Editing an antibody Fv against a gp53-like domain-containing protein

The target, a gp53-like domain-containing protein from Phascolarctobacterium faecium (its residues carry no prefix): MVYKQWGYGNSESTQTFPIKFTNSVIGIYGSKRAINYEYTFAATSITNTNFFMSTRNAEGNSRVIACNWLAIGQ

The starting Fv (heavy chain H: and light chain L:, each numbered sequentially): VH: QVQLVQSGAEVKKPGSSVKVSCRASGGDPNNLAISWVRQAPGQGLEWMGGIQVVFGAAHYAQKFQGRVTITADASTSTAYMELSSLRSEDTAVYYCARESYFPSPNDGEYRRALEYWGQGTLVTVSS VL: AIRMTQSPSSVSASVGDRVTITCRASQSISDELAWYQQKPGKAPKLLIYSASSLLSGVPSRFSGSGSGTDFTLTISSLQPEDFATYYCQQSYSDPYTFGPGTKVDIK

Co-folded model of the target and the binder:
Amino acid sequence: MVYKQWGYGNSESTQTFPIKFTNSVIGIYGSKRAINYEYTFAATSITNTNFFMSTRNAEGNSRVIACNWLAIGQ
Amino acid sequence: QVQLVQSGAEVKKPGSSVKVSCRASGGDPNNLAISWVRQAPGQGLEWMGGIQVVFGAAHYAQKFQGRVTITADASTSTAYMELSSLRSEDTAVYYCARESYFPSPNDGEYRRALEYWGQGTLVTVSS
Amino acid sequence: AIRMTQSPSSVSASVGDRVTITCRASQSISDELAWYQQKPGKAPKLLIYSASSLLSGVPSRFSGSGSGTDFTLTISSLQPEDFATYYCQQSYSDPYTFGPGTKVDIK
């Protein structure tokens, strides 16, 4: 069974899943609200309970950006 | 009321190591980014490195790469800085500081600044 | 790493004087500059973030300006408690870097 969880938070910080995934995290996807420039989104240090949300601008510098995220897993 | 409390002063011999602790209280534990900044007597501030406490992801200024190890214990909200192969020029006050994120109305980003500081830990390296 | 410089390295001033301190970055840092005040034996204290935003509780005689590479801290009317060393610091790029400091002394 695949299920979805979501959240909102600042990048460059830990995001906690509302409910622990019991099997595996398939993917984590995020978007930045109301910014009119390019950025990259990365979810790192992924566990069944949390992940570190990181964003960088086109120059590769880390930015603290408010993001919505969606996690899909089992 | 965010607070940062550091371990006490230390006197060390050349060639040894020192480990300074910084316990954080208050604020959001999922957003606890600690920087380490040192200041030699009569000198300016020097950023050494930082860590996101919950996930333990550390990063370092190039000058300190290889001699400094920054770690954290998320269960106690404590960061540690260990400096090895001590020399007399490592005599300094070592501060921990916590980042705050400030909204930027112009582009929907946050700006970072070191709003909260520990009291400092004097490390003296002498024979 | 982004180099930060400050001018002057020190200034002697009287209570009531206007004091201006400049900070320069070796490359554009947008508005990602903070100013700190440090008194002897004390930890630094954040005054200004985002180049010009005054932290709550900091007296309005402090102001900051600038963007890109050139930044200014101004104390409009120096008070006895303002004798300290002032540092700029960029948070645009890792590693963070501080300016060398500007000492403000009693004339």

All structures and binding changes here are computed predictions, and none is confirmed by measurement.

Q: Round 1 is H:Y110N. This CDR-H3 tyrosine rests against target N10 and V64 and shares a backbone hydrogen bond with V64. Could you tell me whether the edit improves predicted affinity?

A: No, predicted affinity drops, and the starting design remains the reference, the best so far. The variant has no reliable bound pose. Asparagine could still make the backbone bond, so the likely loss is the ring's packing.

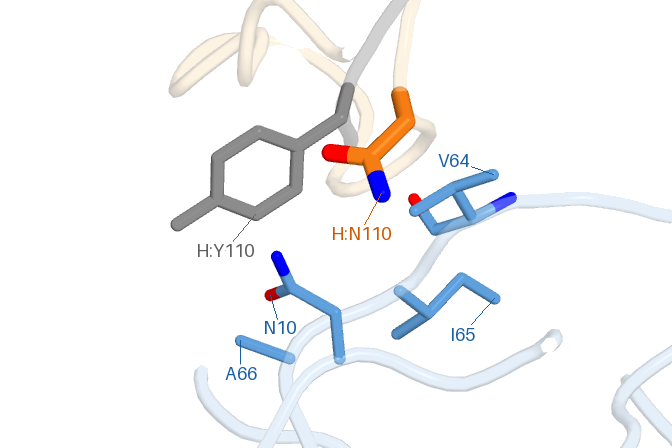
H:Y110N is overlaid on the reference pose, with the old side chain gray, the new one orange, and target N10, V64, I65 and A66 blue. Only one of the repeated predictions is pictured each time, with dashes for its possible hydrogen bonds; the description keeps to bonds found in a majority of the models.

Q: Round 2 is H:N31T + H:Y101N. H:N31 in CDR-H1 only grazes target S13, while H:Y101 in CDR-H3 hydrogen-bonds to the E12 backbone and leans on V64. Is modelled binding tightened or loosened?

A: Loosened, by the look of the prediction. The new contacts are uncertain. Removing an aromatic ring from V64 seems the likelier cause, though the edits are not tested separately.

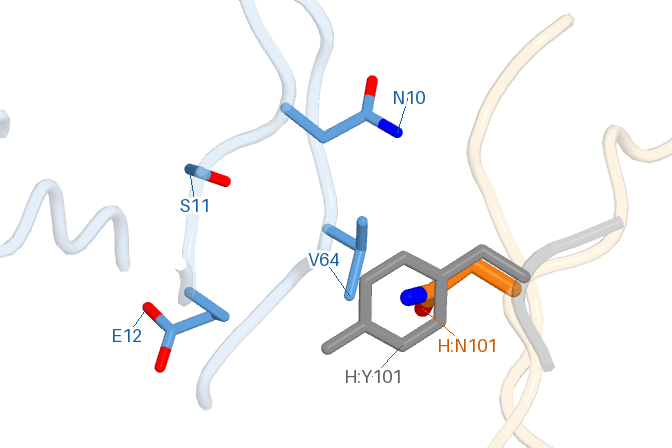
H:Y101N is overlaid on the reference pose beside target N10, S11, E12 and V64.

Q: Round 3 is H:D107E + L:S93H. H:D107 in CDR-H3 just brushes target A34, as L:S93 in CDR-L3 does N61. Real talk, is this bad news for predicted binding?

A: No, good news: predicted binding rises, and both edits enter the reference. H:E107 lightly touches R33 and A34, while L:H93 lies against N61 and hydrogen-bonds to it. L:D94 gains a backbone hydrogen bond to N61, and H:R111 no longer sits close to the similarly positive R63. Histidine offers both a flat surface and polar nitrogens, which plausibly suits N61, but either edit may contribute.

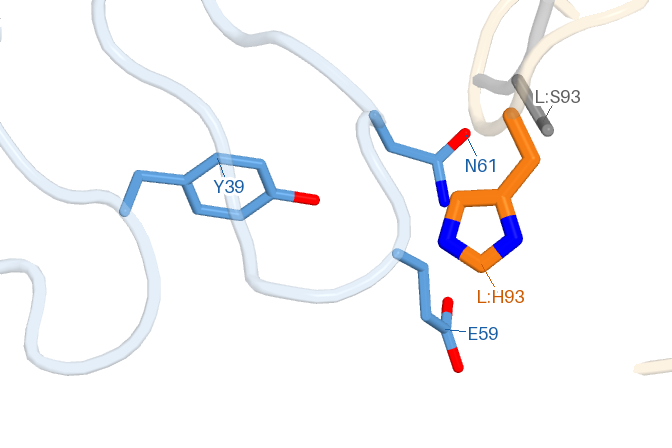
L:S93H is shown with target Y39, E59 and N61.

Q: Round 4 is H:N106D + H:R112G, both in CDR-H3. H:N106 hardly reaches target I35. H:R112 hydrogen-bonds to the backbone and side chain of S62, rests on V64 and lies near the positive R63. Does the pair improve predicted affinity?

A: No, predicted affinity drops sharply, with no dependable pose. Glycine removes a possible charge repulsion, but it also gives up the reach to S62 and makes the loop more flexible, which may cost more. The added aspartate could matter too.

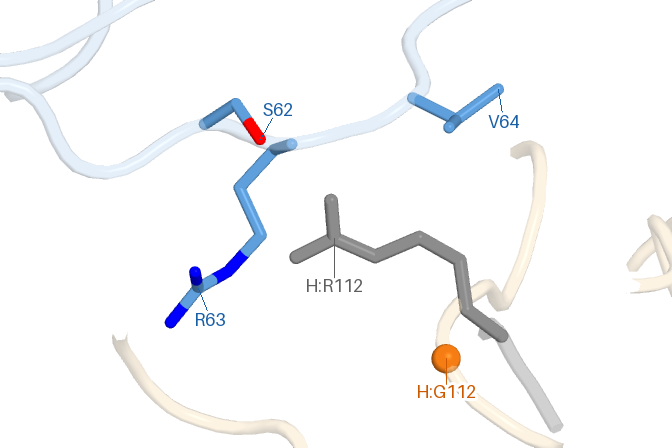
H:R112G is overlaid on the reference pose beside target S62, R63 and V64.

Q: Round 5 is L:E32H + L:Y92T. Both residues hold target R63, L:E32 in CDR-L1 by a salt bridge and L:Y92 in CDR-L3 by packing and a backbone hydrogen bond. Is modelled binding tightened or loosened?

A: Greatly loosened, according to the model, which cannot place the variant with confidence. R63 probably loses both its countercharge and the ring beside it, and the two effects cannot be separated.

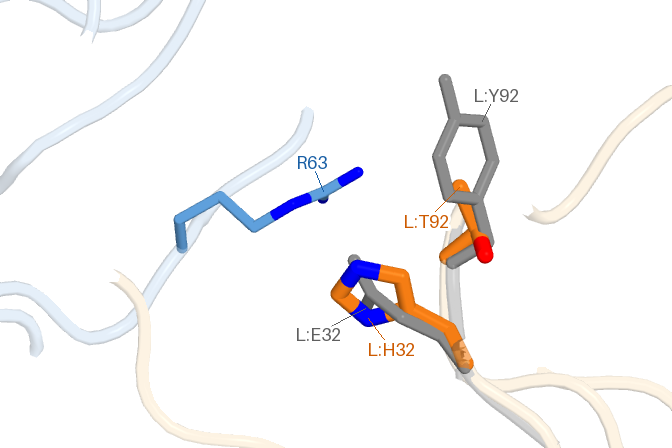
L:E32H + L:Y92T is overlaid on the reference pose beside target R63.

Q: Round 6 is H:G108S. This CDR-H3 glycine makes a backbone-to-backbone hydrogen bond with target A66. Frankly, is the edit bad news for predicted binding?

A: Yes, predicted binding suffers, and the pose becomes uncertain. Glycine may let the loop approach the target strand closely, or adopt a backbone shape that even a small side chain disfavors.

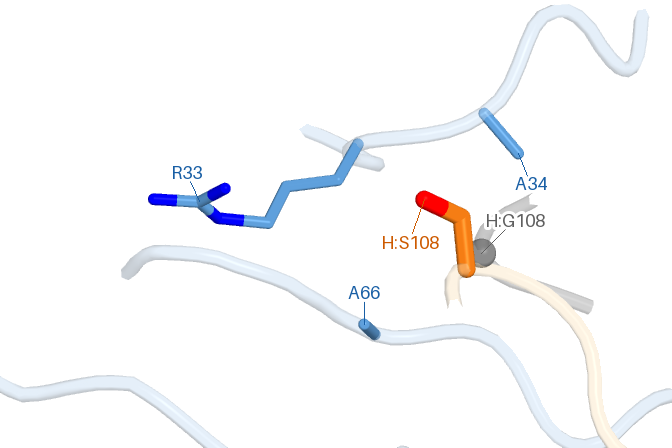
H:G108S is shown with target R33, A34 and A66.

Q: Round 7 is H:Y101F + H:G108A. In the reference, H:Y101 leans on target V64 and H:G108 pairs with the A66 backbone. Would you say the edits improve predicted affinity?

A: No, predicted affinity falls a long way, and no trustworthy pose emerges. Alanine, like serine, adds a side chain where there may be no room, although losing the tyrosine hydroxyl could add to the cost.

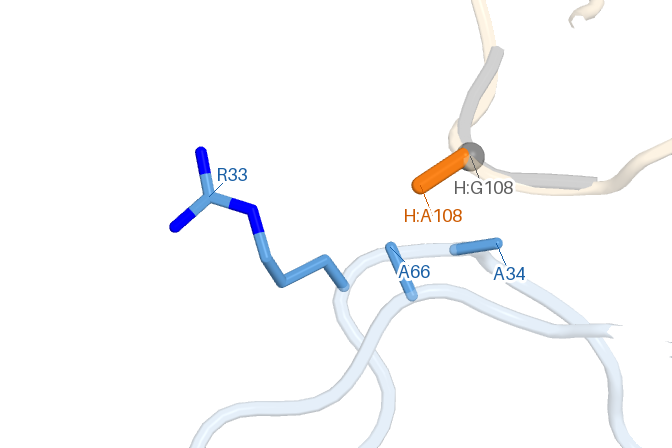
H:G108A is shown with target R33, A34 and A66.

Q: Round 8 is H:N30T + H:F55L. H:N30 in CDR-H1 touches target T14 and pairs with its backbone, and H:F55 in CDR-H2 lies against S45 and F52. Is modelled binding tightened or loosened?

A: Seemingly neither in the model, so the reference stands. H:T30 keeps the backbone bond and H:L55 still meets F52, while packing against T14 and S45 is lost, as is that of H:R112 against V64. Those contacts appear dispensable.

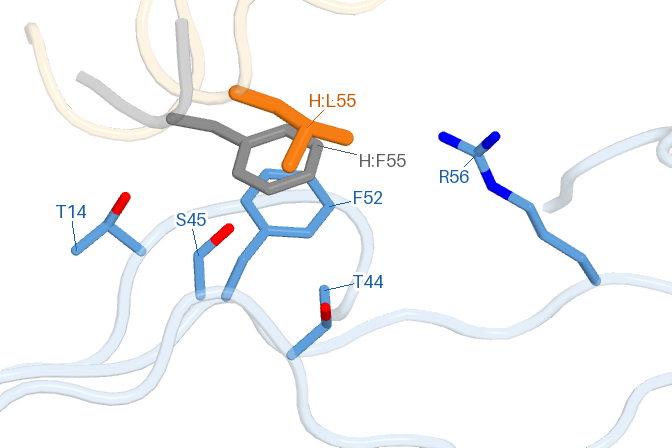
H:F55L is shown with target T14, T44, S45, F52 and R56.

Q: Round 9 is H:Y110D + L:E32I. H:Y110 covers target N10 and V64 and bonds to the V64 backbone, while L:E32 forms a salt bridge with R63. Honestly, is this bad news for predicted binding?

A: Yes, predicted binding suffers badly. There is no reliable pose to inspect, but aspartate is a poor substitute for a ring against valine, and isoleucine cannot balance an arginine's charge. Both probably hurt.

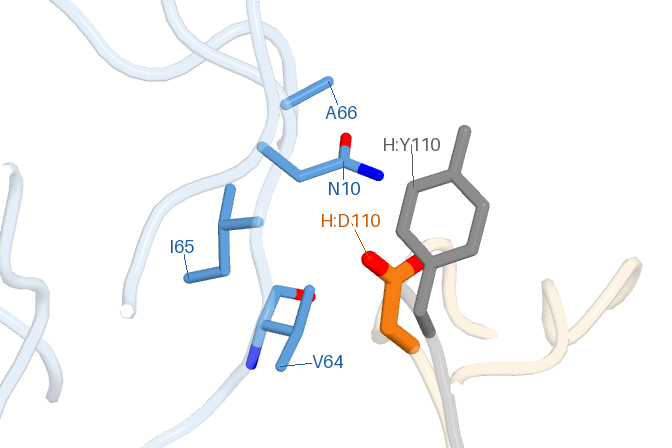
H:Y110D is overlaid on the reference pose beside target N10, V64, I65 and A66.

Q: Round 10 is H:N30D + H:Y110E. H:N30 has packing and a backbone bond with target T14. H:Y110 has the same with V64 and also touches N10. May I ask whether the pair improves predicted affinity?

A: No, predicted affinity drops steeply, leaving the contacts unresolved. Each variant with a polar, nonaromatic residue at H:110 has fared worse, which points to the ring, though H:N30D is not isolated here.

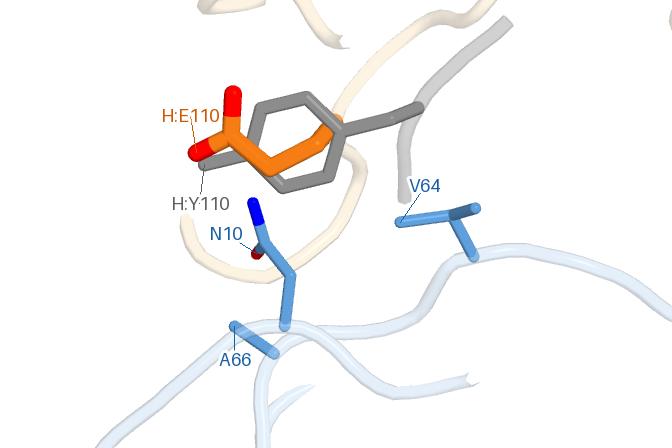
H:Y110E is shown with target N10, V64 and A66.

Q: Round 11 is H:N30D + H:R112Y. H:N30 sits on target T14, bonded to its backbone, and H:R112 hydrogen-bonds to S62 and touches V64, close to R63. Is modelled binding tightened or loosened?

A: Much loosened, going by the prediction, and the variant finds no convincing placement. A stiff, bulky tyrosine may be unable to reach S62 as a flexible arginine does. The share due to H:N30D is unknown.

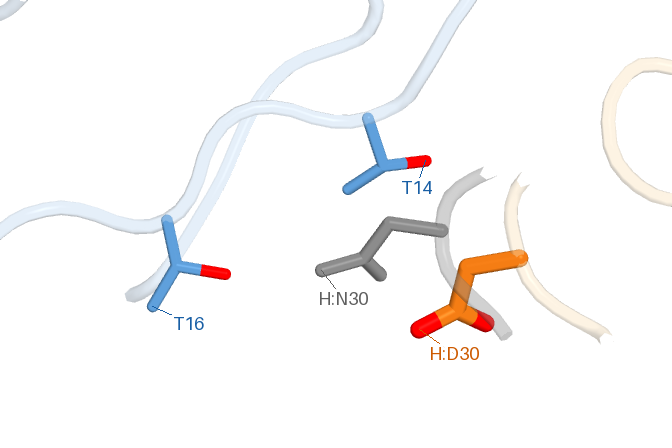
H:N30D is shown with target T14 and T16.

Q: Round 12 is H:N30Q + L:E32W. H:N30 meets target T14 through packing and a backbone bond, and L:E32 pairs with the charge of R63. Real talk, is this bad news for predicted binding?

A: Yes, predicted binding suffers heavily, and the pose is unreliable. Tryptophan can stack on arginine in principle, but the missing salt bridge is a suspect shared with rounds 5 and 9. The longer glutamine may also interfere.

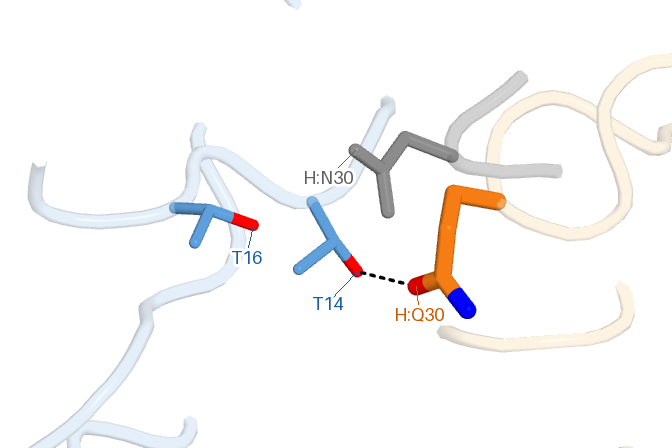
H:N30Q is shown with target T14 and T16.

Q: Round 13 is H:V54P + H:R112K. H:V54 in CDR-H2 only skims target T14. H:R112 bonds to the S62 backbone and side chain, rests on V64 and lies near R63. Could you tell me whether the pair improves predicted affinity?

A: Yes, predicted affinity improves greatly, and both edits join the reference. H:P54 settles against F52, and H:K112 keeps a hydrogen bond to S62 while leaving the S62 backbone, V64 and R63. H:F55 trades S45 for R56, and L:Y92 stops packing against R63. Proline may stiffen its loop against the target's ring, and the shorter lysine may ease charge repulsion. Neither can be credited alone.

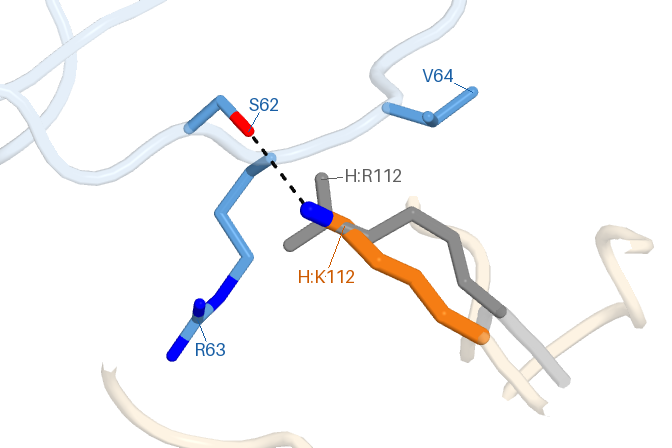
H:R112K is shown with target S62, R63 and V64.

Q: Round 14 is H:Y101F + L:Y92W. H:Y101 rests on target V64, and L:Y92 has a backbone hydrogen bond to R63. Is modelled binding tightened or loosened?

A: Loosened, by the look of the model. Both contacts survive, and L:W92 even adds packing against R63, so the contacts do not explain the result.

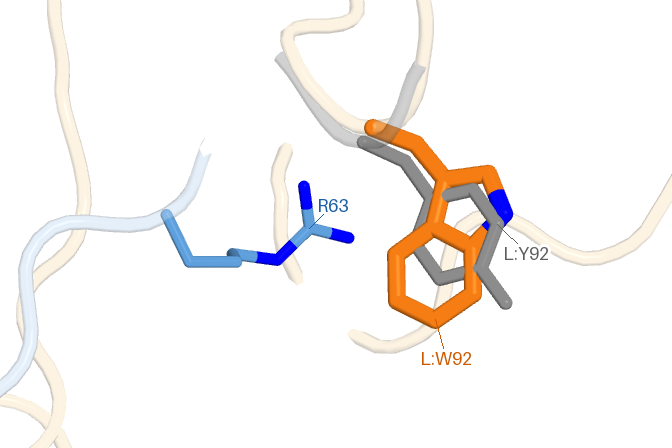
L:Y92W is shown with target R63.

Q: Round 15 is H:E109I + L:E32Q. H:E109 in CDR-H3 touches target N36 and hydrogen-bonds to it, while L:E32 makes the salt bridge with R63. Plainly put, is this bad news for predicted binding?

A: Yes, predicted binding suffers severely, with no credible pose. Isoleucine's side chain cannot hydrogen-bond, and glutamine keeps glutamate's shape without its charge. Removing both acids probably leaves N36 and R63 poorly partnered.

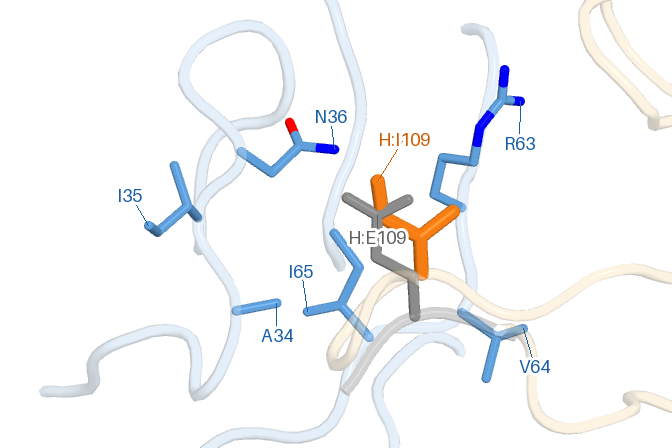
H:E109I is overlaid on the reference pose beside target A34, I35, N36, R63, V64 and I65.

Q: Round 16 is H:E109G alone, replacing the glutamate that lies against target N36 and hydrogen-bonds to it. Does it improve predicted affinity?

A: No, predicted affinity drops sharply. The new contacts are uncertain, but this single edit shows that the position matters in the model. The lost N36 bond, the lost charge and a floppier loop are all plausible causes.

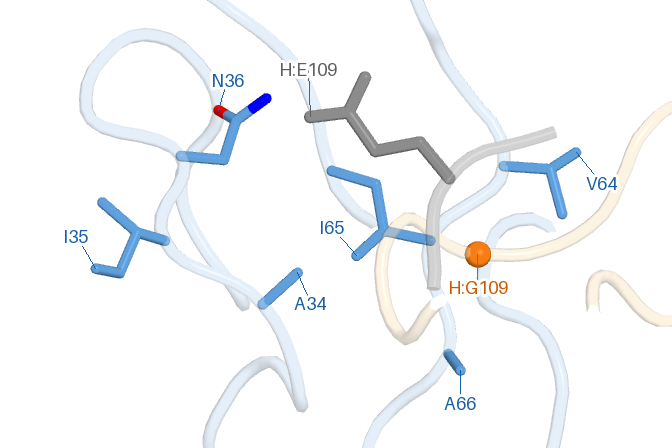
H:E109G is shown with target A34, I35, N36, V64, I65 and A66.

Q: Round 17 is H:F55S. This CDR-H2 phenylalanine now lies against target T44, F52 and R56. Is modelled binding tightened or loosened?

A: Tightened, by the look of the prediction, and the edit enters the reference. H:S55 keeps only F52. Elsewhere, L:Y92 gains a backbone hydrogen bond to N61, and L:H93 gains a hydrogen bond to N57 and packing against E59. A much smaller side chain may let the Fv settle with its light chain closer to that target loop. Leucine, tried with H:N30T in an earlier reference, may have been too modest a trim.

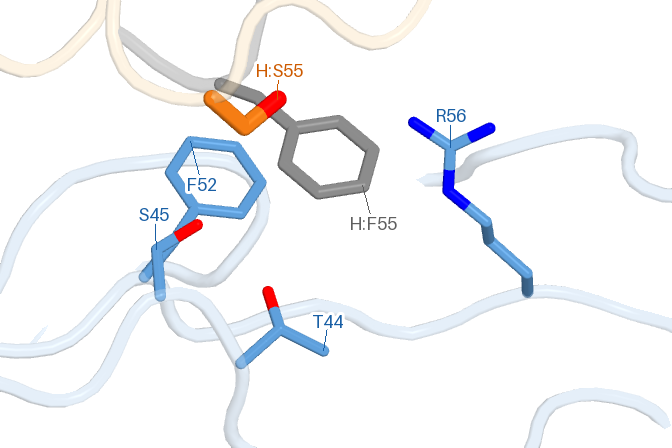
H:F55S is shown with target T44, S45, F52 and R56.

Q: Round 18 is H:N30D + L:Y92F. H:N30 touches target T14 and pairs with its backbone. L:Y92 has backbone hydrogen bonds to N61 and R63 and rests against R63. Real talk, is this bad news for predicted binding?

A: No, the prediction is neutral news, and the reference is unchanged. H:D30 retains both T14 contacts, and L:F92 keeps the backbone bonds but loses the packing. Backbone bonds probably make these close substitutions tolerable, which suggests that the other edits drive the losses in rounds 10 and 11.

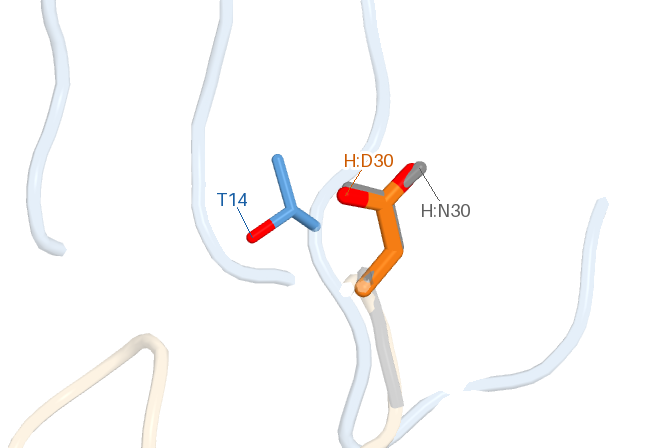
H:N30D is shown with target T14.

The best design overall comes from round 17. It carries H:V54P + H:F55S + H:D107E + H:R112K + L:S93H, has a confidently modelled interface, and is predicted to bind far better than the start.

Its sequence: VH: QVQLVQSGAEVKKPGSSVKVSCRASGGDPNNLAISWVRQAPGQGLEWMGGIQVPSGAAHYAQKFQGRVTITADASTSTAYMELSSLRSEDTAVYYCARESYFPSPNEGEYRKALEYWGQGTLVTVSS VL: AIRMTQSPSSVSASVGDRVTITCRASQSISDELAWYQQKPGKAPKLLIYSASSLLSGVPSRFSGSGSGTDFTLTISSLQPEDFATYYCQQSYHDPYTFGPGTKVDIK

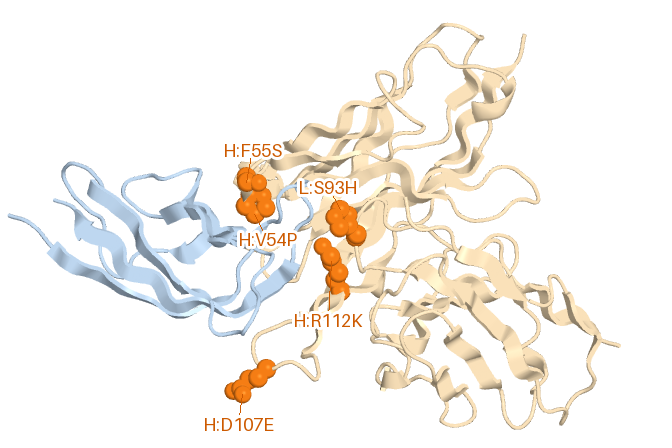
The whole final complex shows the target in pale blue, the binder in pale orange and the side chains that differ from the start as orange spheres.

The predictions favor a binder whose CDR-H3 pairs with the target backbone at V64 and A66. That calls for glycine at H:108, tyrosines at H:101 and H:110 to cover V64, and glutamate at H:109 to reach N36 and R63. They also favor glutamate at L:32 opposite R63, although it is never edited alone. At H:112, a flexible hydrogen-bond donor suits target S62, with lysine in the best design.

Around this core, the predictions favor histidine at L:93 against the target loop from N57 to N61, and compact residues beside target F52, namely proline at H:54 and serine at H:55. Among the retained edits, only the serine's benefit is isolated. H:30 appears to tolerate threonine or aspartate, and L:92 phenylalanine.

They disfavor adding a side chain at H:108, stripping the rings from H:101 or H:110, removing the acids at H:109 or L:32, and placing glycine or tyrosine at H:112. Extra packing alone, as with tryptophan at L:92, does not guarantee better predicted binding.